The target is a DUF6283 family protein from Mycobacteriales.

Target sequence: MTIRKPAQRPCQSCPYRRDVSSGIWAAEEYAKLRAYDRETAAQPVGLFQCHQADAASPGRRICAGWAGCHGYELLALRLAVVDGRIDAETFQAAANYRSPVPLFHSGADAADHGQAGIDNPSPSA

Starting minibinder sequence: MELPEDASDKERLRYFAEKYMEFFEREFGIRIDIDISELDVEELRRELKRFNRFFNEKMRERERRRR

The structures and outcomes described here are all computed predictions, and none has been checked by experiment.

Trial 1 makes Arg12Tyr, Phe23Ala, Phe55Asp and Asn56Val in the starting binder, which serves as the reference. The variant is predicted to bind worse. In the reference, binder Arg12 hydrogen-bonds to the backbone of target Gln43, and binder Asn56 to target Arg78. Binder Phe23 rests on target Val82, while Phe55 covers target Arg78, Val81, Val82 and Phe91. The variant cannot be placed reliably. Aspartate seems ill suited to that largely nonpolar patch, but its effect is not isolated.

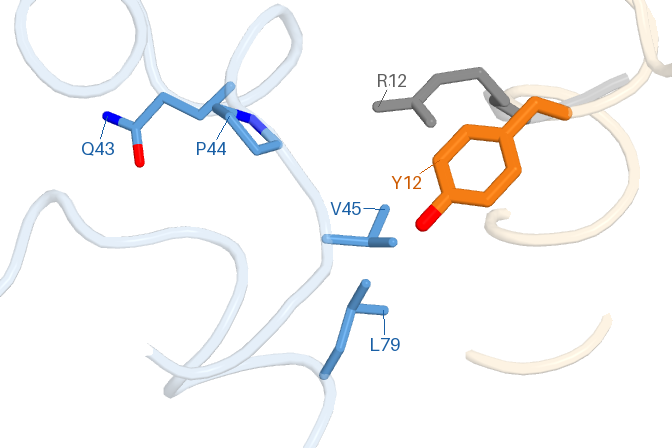
Arg12Tyr, with the variant overlaid on the reference pose, showing the old side chain in gray, the new in orange and target Gln43, Pro44, Val45 and Leu79 in blue. The close-ups each come from a single predicted structure, whose polar contacts are dashed; the text goes by what most predictions agree on, which may be fewer bonds.

Trial 2 changes the binder's first helix with Tyr15Asn, Tyr20Phe, Phe23Leu and Arg26Thr. Computed binding goes down. Binder Tyr15 only grazes target Asp83, but Tyr20 and Phe23 both lie against target Val82, and Arg26 hydrogen-bonds to that valine's backbone. No dependable complex emerges, possibly because the hold on Val82 is disturbed from several sides at once.

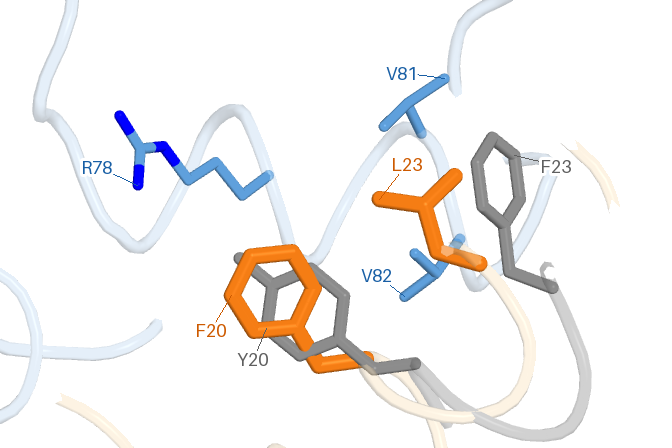
Phe23Leu and Tyr20Phe beside target Arg78, Val81 and Val82.

Trial 3 tests Phe16Met alone, and it is predicted to be neutral. From the first helix, methionine meets target Val45, Leu75 and Leu79 just as phenylalanine does. This aliphatic patch apparently accepts a flexible nonpolar chain in place of a ring. With nothing gained, the reference keeps Phe16.

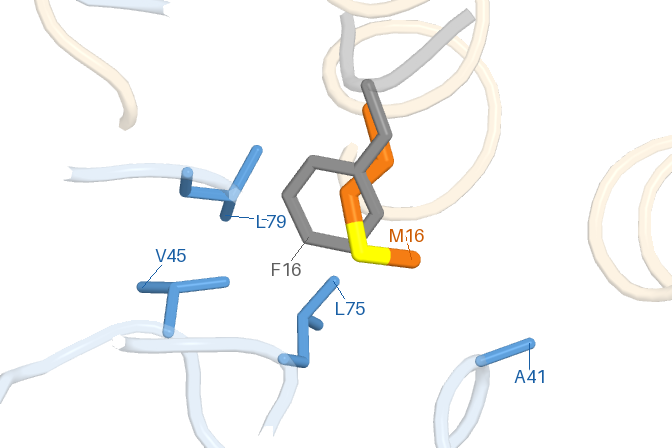
Phe16Met with target Ala41, Val45, Leu75 and Leu79.

Trial 4 combines Phe16Tyr, Phe23Tyr, Phe55Val and Arg60Tyr, and the modelled interaction gets weaker. The replaced phenylalanines all sit on largely nonpolar target surface, whereas binder Arg60 only brushes target Tyr72 and Gln92. The variant's position is uncertain. A hydroxyl near target Leu75 and Leu79 could be costly, as could a short, helix-disfavoring valine at binder position 55.

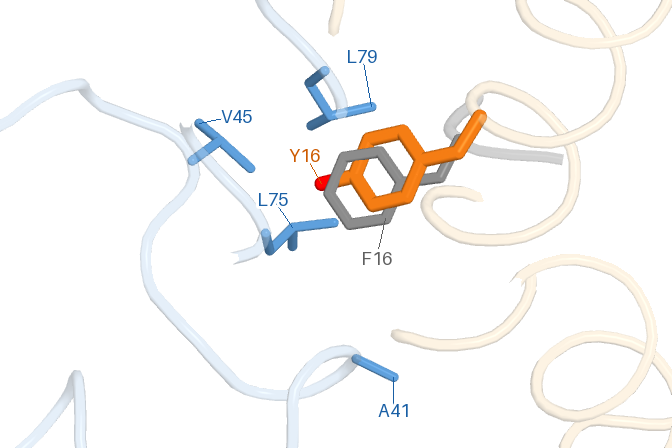
Phe16Tyr facing target Ala41, Val45, Leu75 and Leu79.

Trial 5 introduces Arg12Val, Phe23Tyr, Arg45Glu and Lys49Glu. Computed binding is about unchanged. Binder Val12 trades the hydrogen bond to target Gln43 for nonpolar contact with target Ala41, Val45 and Leu75, and Tyr23 stays on target Val82. The charge reversals in the second helix remove the salt bridges to target Glu39. Among other shifts, binder Tyr15 reaches target Leu79 and binder Phe16 leaves target Val45. Gains may offset losses, or the salt bridges may matter little. The reference stands.

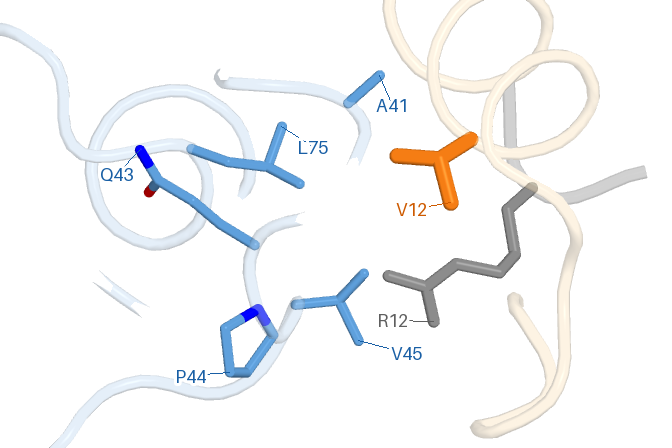
Arg12Val near target Ala41, Gln43, Pro44, Val45 and Leu75.

Trial 6, with Arg12Asn, Leu13Val, Lys49Pro and Asn56Gln, is computed to be unfavorable. In the reference, binder Leu13 touches target Ala41, and Asn56 lies on target Tyr72 while bonding to target Arg78. The new contacts cannot be read with confidence. Proline at binder position 49 is one suspect, since it lacks the backbone NH that a helix relies on.

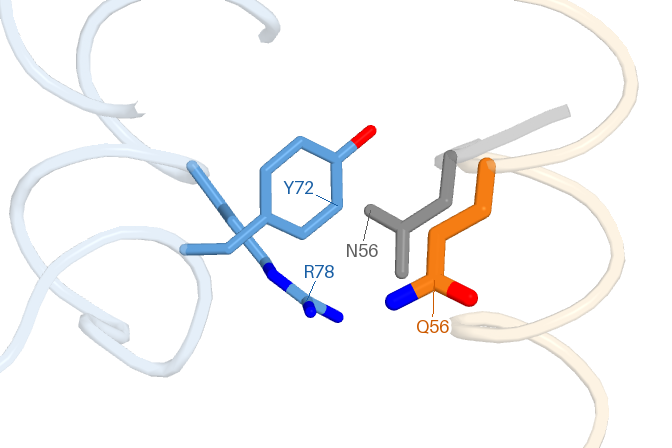
Asn56Gln alongside target Tyr72 and Arg78.

Trial 7 brings together Tyr15His, Phe16Met, Lys19Glu and Asn52Tyr. The set is predicted to be deleterious. Binder Lys19 forms a salt bridge with target Asp83, which glutamate would tend to repel, and Asn52 sits against target Arg78, where tyrosine might be crowded. Phe16Met is neutral alone, so suspicion falls on the other substitutions, though there is no trustworthy structure to inspect.

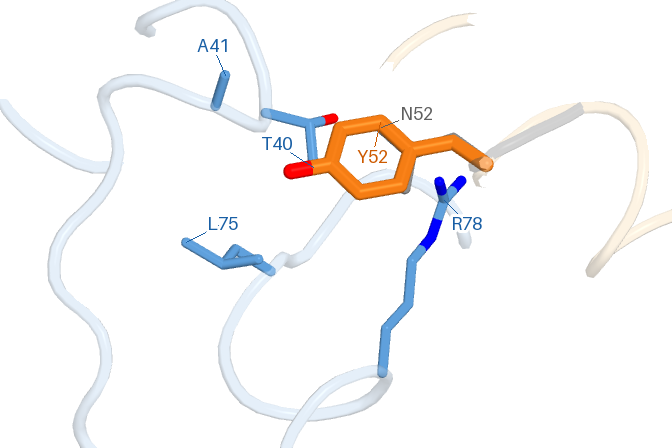
Asn52Tyr with target Thr40, Ala41, Leu75 and Arg78.

Trial 8 makes Ala17Leu, Phe55Leu, Met59Leu and Glu63Ala. The variant is predicted to bind far better. On the second helix, binder Leu55 keeps target Arg78 and Val82 but gives up Val81 and Phe91. Binder Leu59 picks up target Val81, retains Ala88 and Phe91, and loses a backbone hydrogen bond to Gln92. Binder Ala63 still touches target Gln92, Arg62 now meets target Ala88, and Asn52 loses its backbone bond to target Arg78.

The leucines at 55 and 59, a turn apart, may share this surface more comfortably than their predecessors. Binder Leu17, like the alanine before it, has no lasting target contact and might act through the binder's own fold. No substitution can be credited alone, and all four enter the new reference.

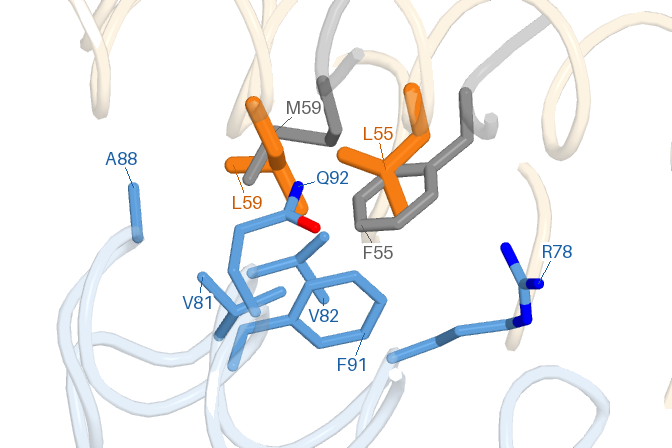
Met59Leu and Phe55Leu opposite target Arg78, Val81, Val82, Ala88, Phe91 and Gln92.

Trial 9 applies Arg12Leu, Arg26Tyr, Leu59Phe and Arg66Lys, and computed binding goes down sharply. In the reference, binder Arg12 bonds to the target backbone at Ala41 and Gln43, Arg26 does so at Val82, and the binder's loop residue Arg66 pairs with target Glu89. The variant finds no convincing placement. It may suffer from losing the arginines, or a ring may be too bulky where Leu59 fits among target Val81, Ala88 and Phe91.

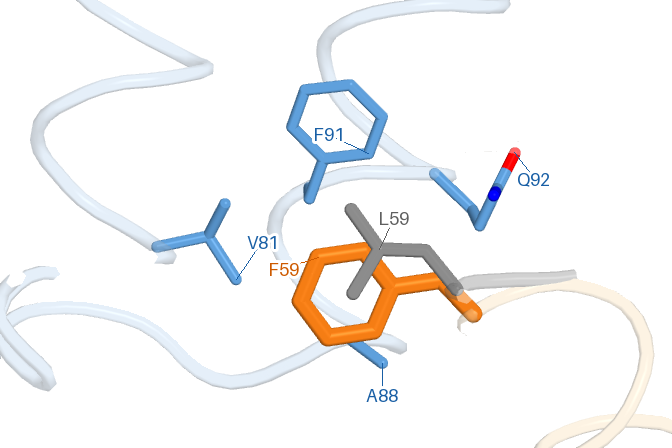
Leu59Phe, with the variant overlaid on the reference pose, near target Val81, Ala88, Phe91 and Gln92.

Trial 10 consists of Arg12Lys, Leu13Gln, Lys19Arg and Arg62Gln. The modelled interaction gets much weaker. Binder positions 12 and 19 stay positive, but lysine may not reproduce arginine's bonds to the target backbone, and arginine may meet target Asp83 differently. The glutamines replace a faint contact with target Ala41 and packing against target Ala88. With the complex unresolved, the cause remains open.

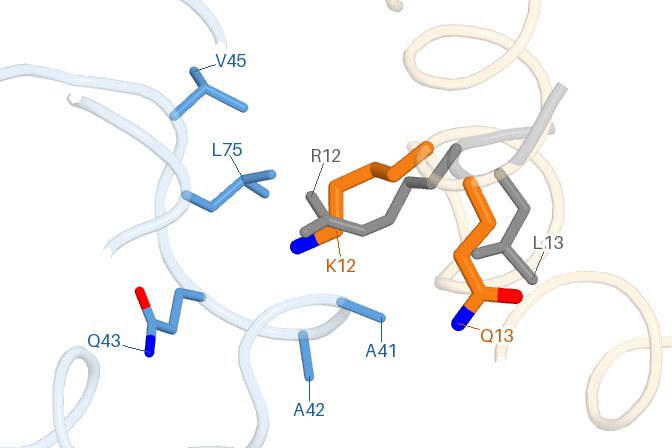
Arg12Lys and Leu13Gln near target Ala41, Ala42, Gln43, Val45 and Leu75.

Trial 11 tests Leu48Phe alone, and computed binding goes up sharply. Binder Leu48, on the second helix, touches target Ala41, whereas phenylalanine spans both Thr40 and Ala41. Farther along, binder Arg60 gains a hydrogen bond to target Tyr72. The broad ring probably covers these small target residues more fully and may help seat the whole helix. Phe48 is carried into the reference.

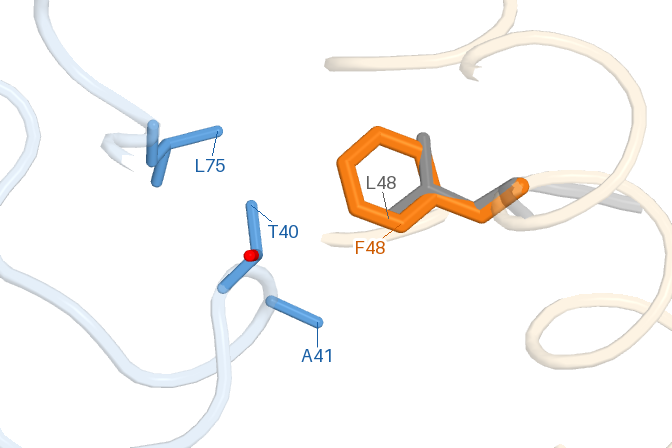
Leu48Phe beside target Thr40, Ala41 and Leu75.

Trial 12 combines Tyr20Phe, Phe23Met, Phe48Met and Asn56Glu, which together are computed to be strongly unfavorable. The set removes the binder's ring from target Thr40 and Ala41 and alters its cover of target Val81 and Val82. Glutamate could in principle pair with target Arg78, but no reliable structure shows this. Given trial 11, losing Phe48 plausibly contributes.

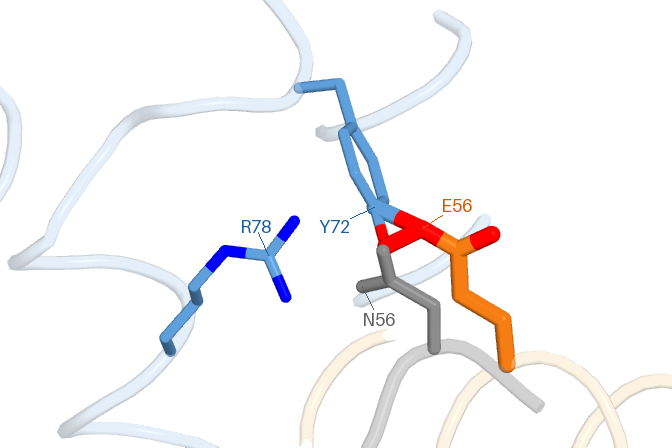
Asn56Glu with target Tyr72 and Arg78.

Trial 13 introduces Phe16Leu, Tyr20Gln, Asn52Ser and Asn56Asp. This design is predicted to bind worse. Binder Leu16 holds target Leu75 and Leu79 but no longer reaches Ala41 or Val45. Target Arg78 gains a hydrogen bond from binder Gln20 and a salt bridge from Asp56, while Ser52 hardly meets it. Elsewhere, despite some new packing, binder Lys19 loses its salt bridge to target Asp83 and binder Phe48 slips off target Ala41. The added polar contacts seem not to repay these losses.

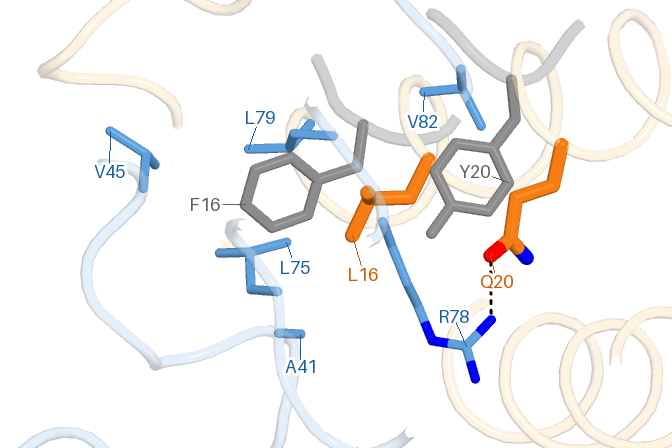
Phe16Leu and Tyr20Gln facing target Ala41, Val45, Leu75, Arg78, Leu79 and Val82.

Trial 14, comprising Leu13Phe, Lys19Tyr, Phe23Thr and Arg60Tyr, is predicted to be highly deleterious. Tyrosine cannot replace binder Lys19's salt bridge to target Asp83, and threonine offers target Val81 and Val82 less surface than Phe23 does. Binder Arg60's bond to target Tyr72 is also at stake. These are only inferences, as the variant has no well-defined bound position.

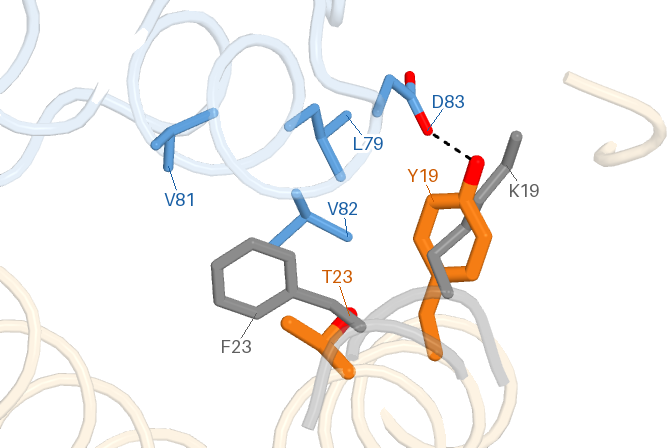
Lys19Tyr and Phe23Thr near target Leu79, Val81, Val82 and Asp83.

Trial 15 alters the first helix with Arg12Met, Leu13Tyr, Phe16Ile and Phe23Gln. The modelled interaction becomes far weaker. Methionine lacks the donors that binder Arg12 offers the target backbone, isoleucine may fit the Phe16 site poorly, and glutamine brings a polar group to target Val81 and Val82. The predicted arrangement is too uncertain to separate these possibilities.

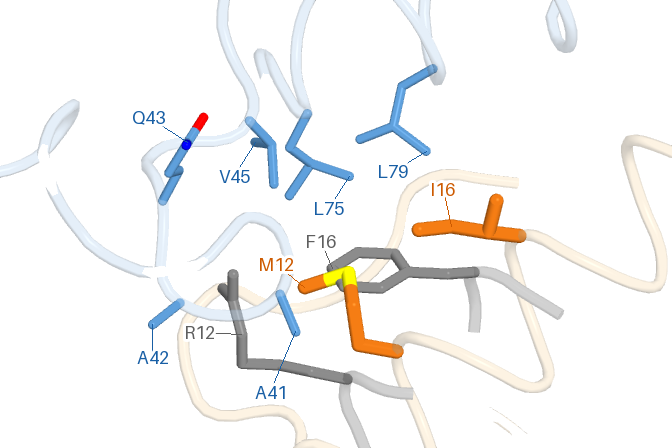
Arg12Met and Phe16Ile with target Ala41, Ala42, Gln43, Val45, Leu75 and Leu79.

Trial 16 makes Arg12Pro, Phe16Gln, Arg26Lys and Arg60Asn, and the result is predicted to bind far worse. Each replaced arginine donates a hydrogen bond to the target in the reference, and binder Phe16 covers target Ala41, Val45, Leu75 and Leu79. No credible complex is obtained. An amide on that nonpolar patch and a proline in the first helix are both likely liabilities.

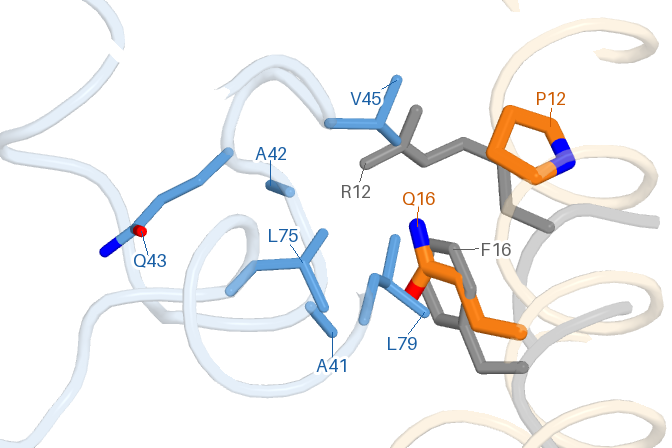
Phe16Gln and Arg12Pro near target Ala41, Ala42, Gln43, Val45, Leu75 and Leu79.

Trial 17 tests Asn52Thr alone, and computed binding stays about level. Binder Asn52 lies against target Arg78 and hydrogen-bonds to it, whereas threonine only skims it. Meanwhile, binder Phe48 gains contact with target Leu75. Either the hydrogen bond is worth little or the new packing compensates. The reference keeps Asn52.

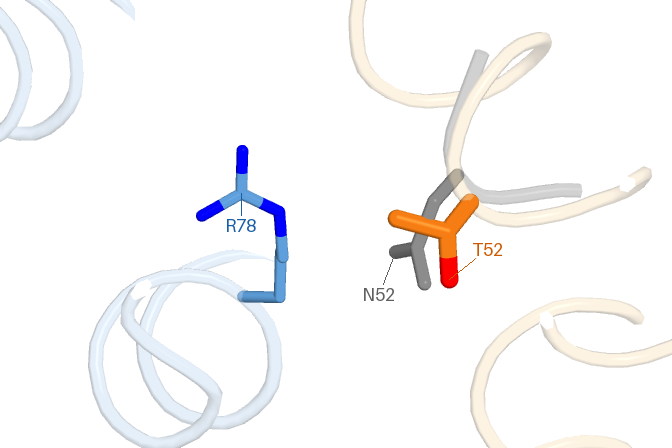
Asn52Thr next to target Arg78.

The best design overall is that of trial 11, which carries Ala17Leu, Leu48Phe, Phe55Leu, Met59Leu and Glu63Ala. It is predicted to bind far better than the start, and its interface is modelled with confidence.

Final sequence: MELPEDASDKERLRYFLEKYMEFFEREFGIRIDIDISELDVEELRREFKRFNRFLNEKLRERARRRR

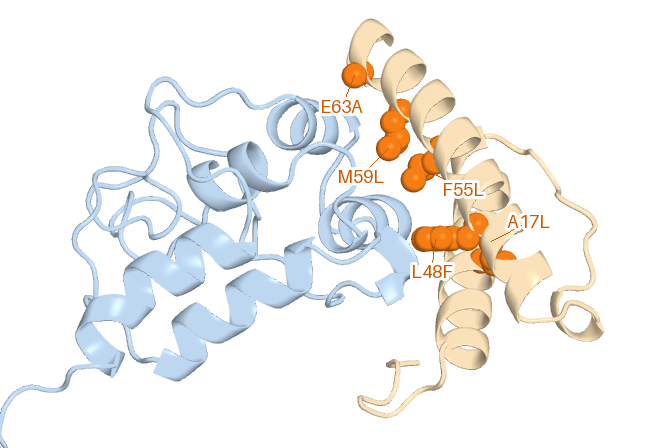
The whole final complex, with the target in pale blue, the binder in pale orange and the side chains that differ from the start as orange spheres.

The predictions favor a binder whose two helices cover the target's nonpolar surface with well-fitted side chains. The clearest preference is for phenylalanine over leucine at binder position 48, on target Thr40 and Ala41. Leucines at binder positions 55 and 59 suit the surface around target Val81, Val82, Ala88 and Phe91, although their benefit appears only together with Leu17 and Ala63. Binder position 16 takes phenylalanine or methionine against target Val45, Leu75 and Leu79, and the best design keeps aromatic rings at 20 and 23 over target Val82.

Around this core, the favored design has binder Arg12 and Arg26 bonding to the target backbone, Lys19 paired with target Asp83, Asn56 bonded to target Arg78 and Arg60 to target Tyr72, though none is tested singly. Binder position 52 tolerates threonine, and one neutral combination does without both Arg12 and the salt bridges to target Glu39. On the evidence of combined substitutions, the predictions argue against polar or charged groups on the nonpolar patches, much smaller side chains at 23 and 55, loss of the positive charge at 19, and proline within either helix.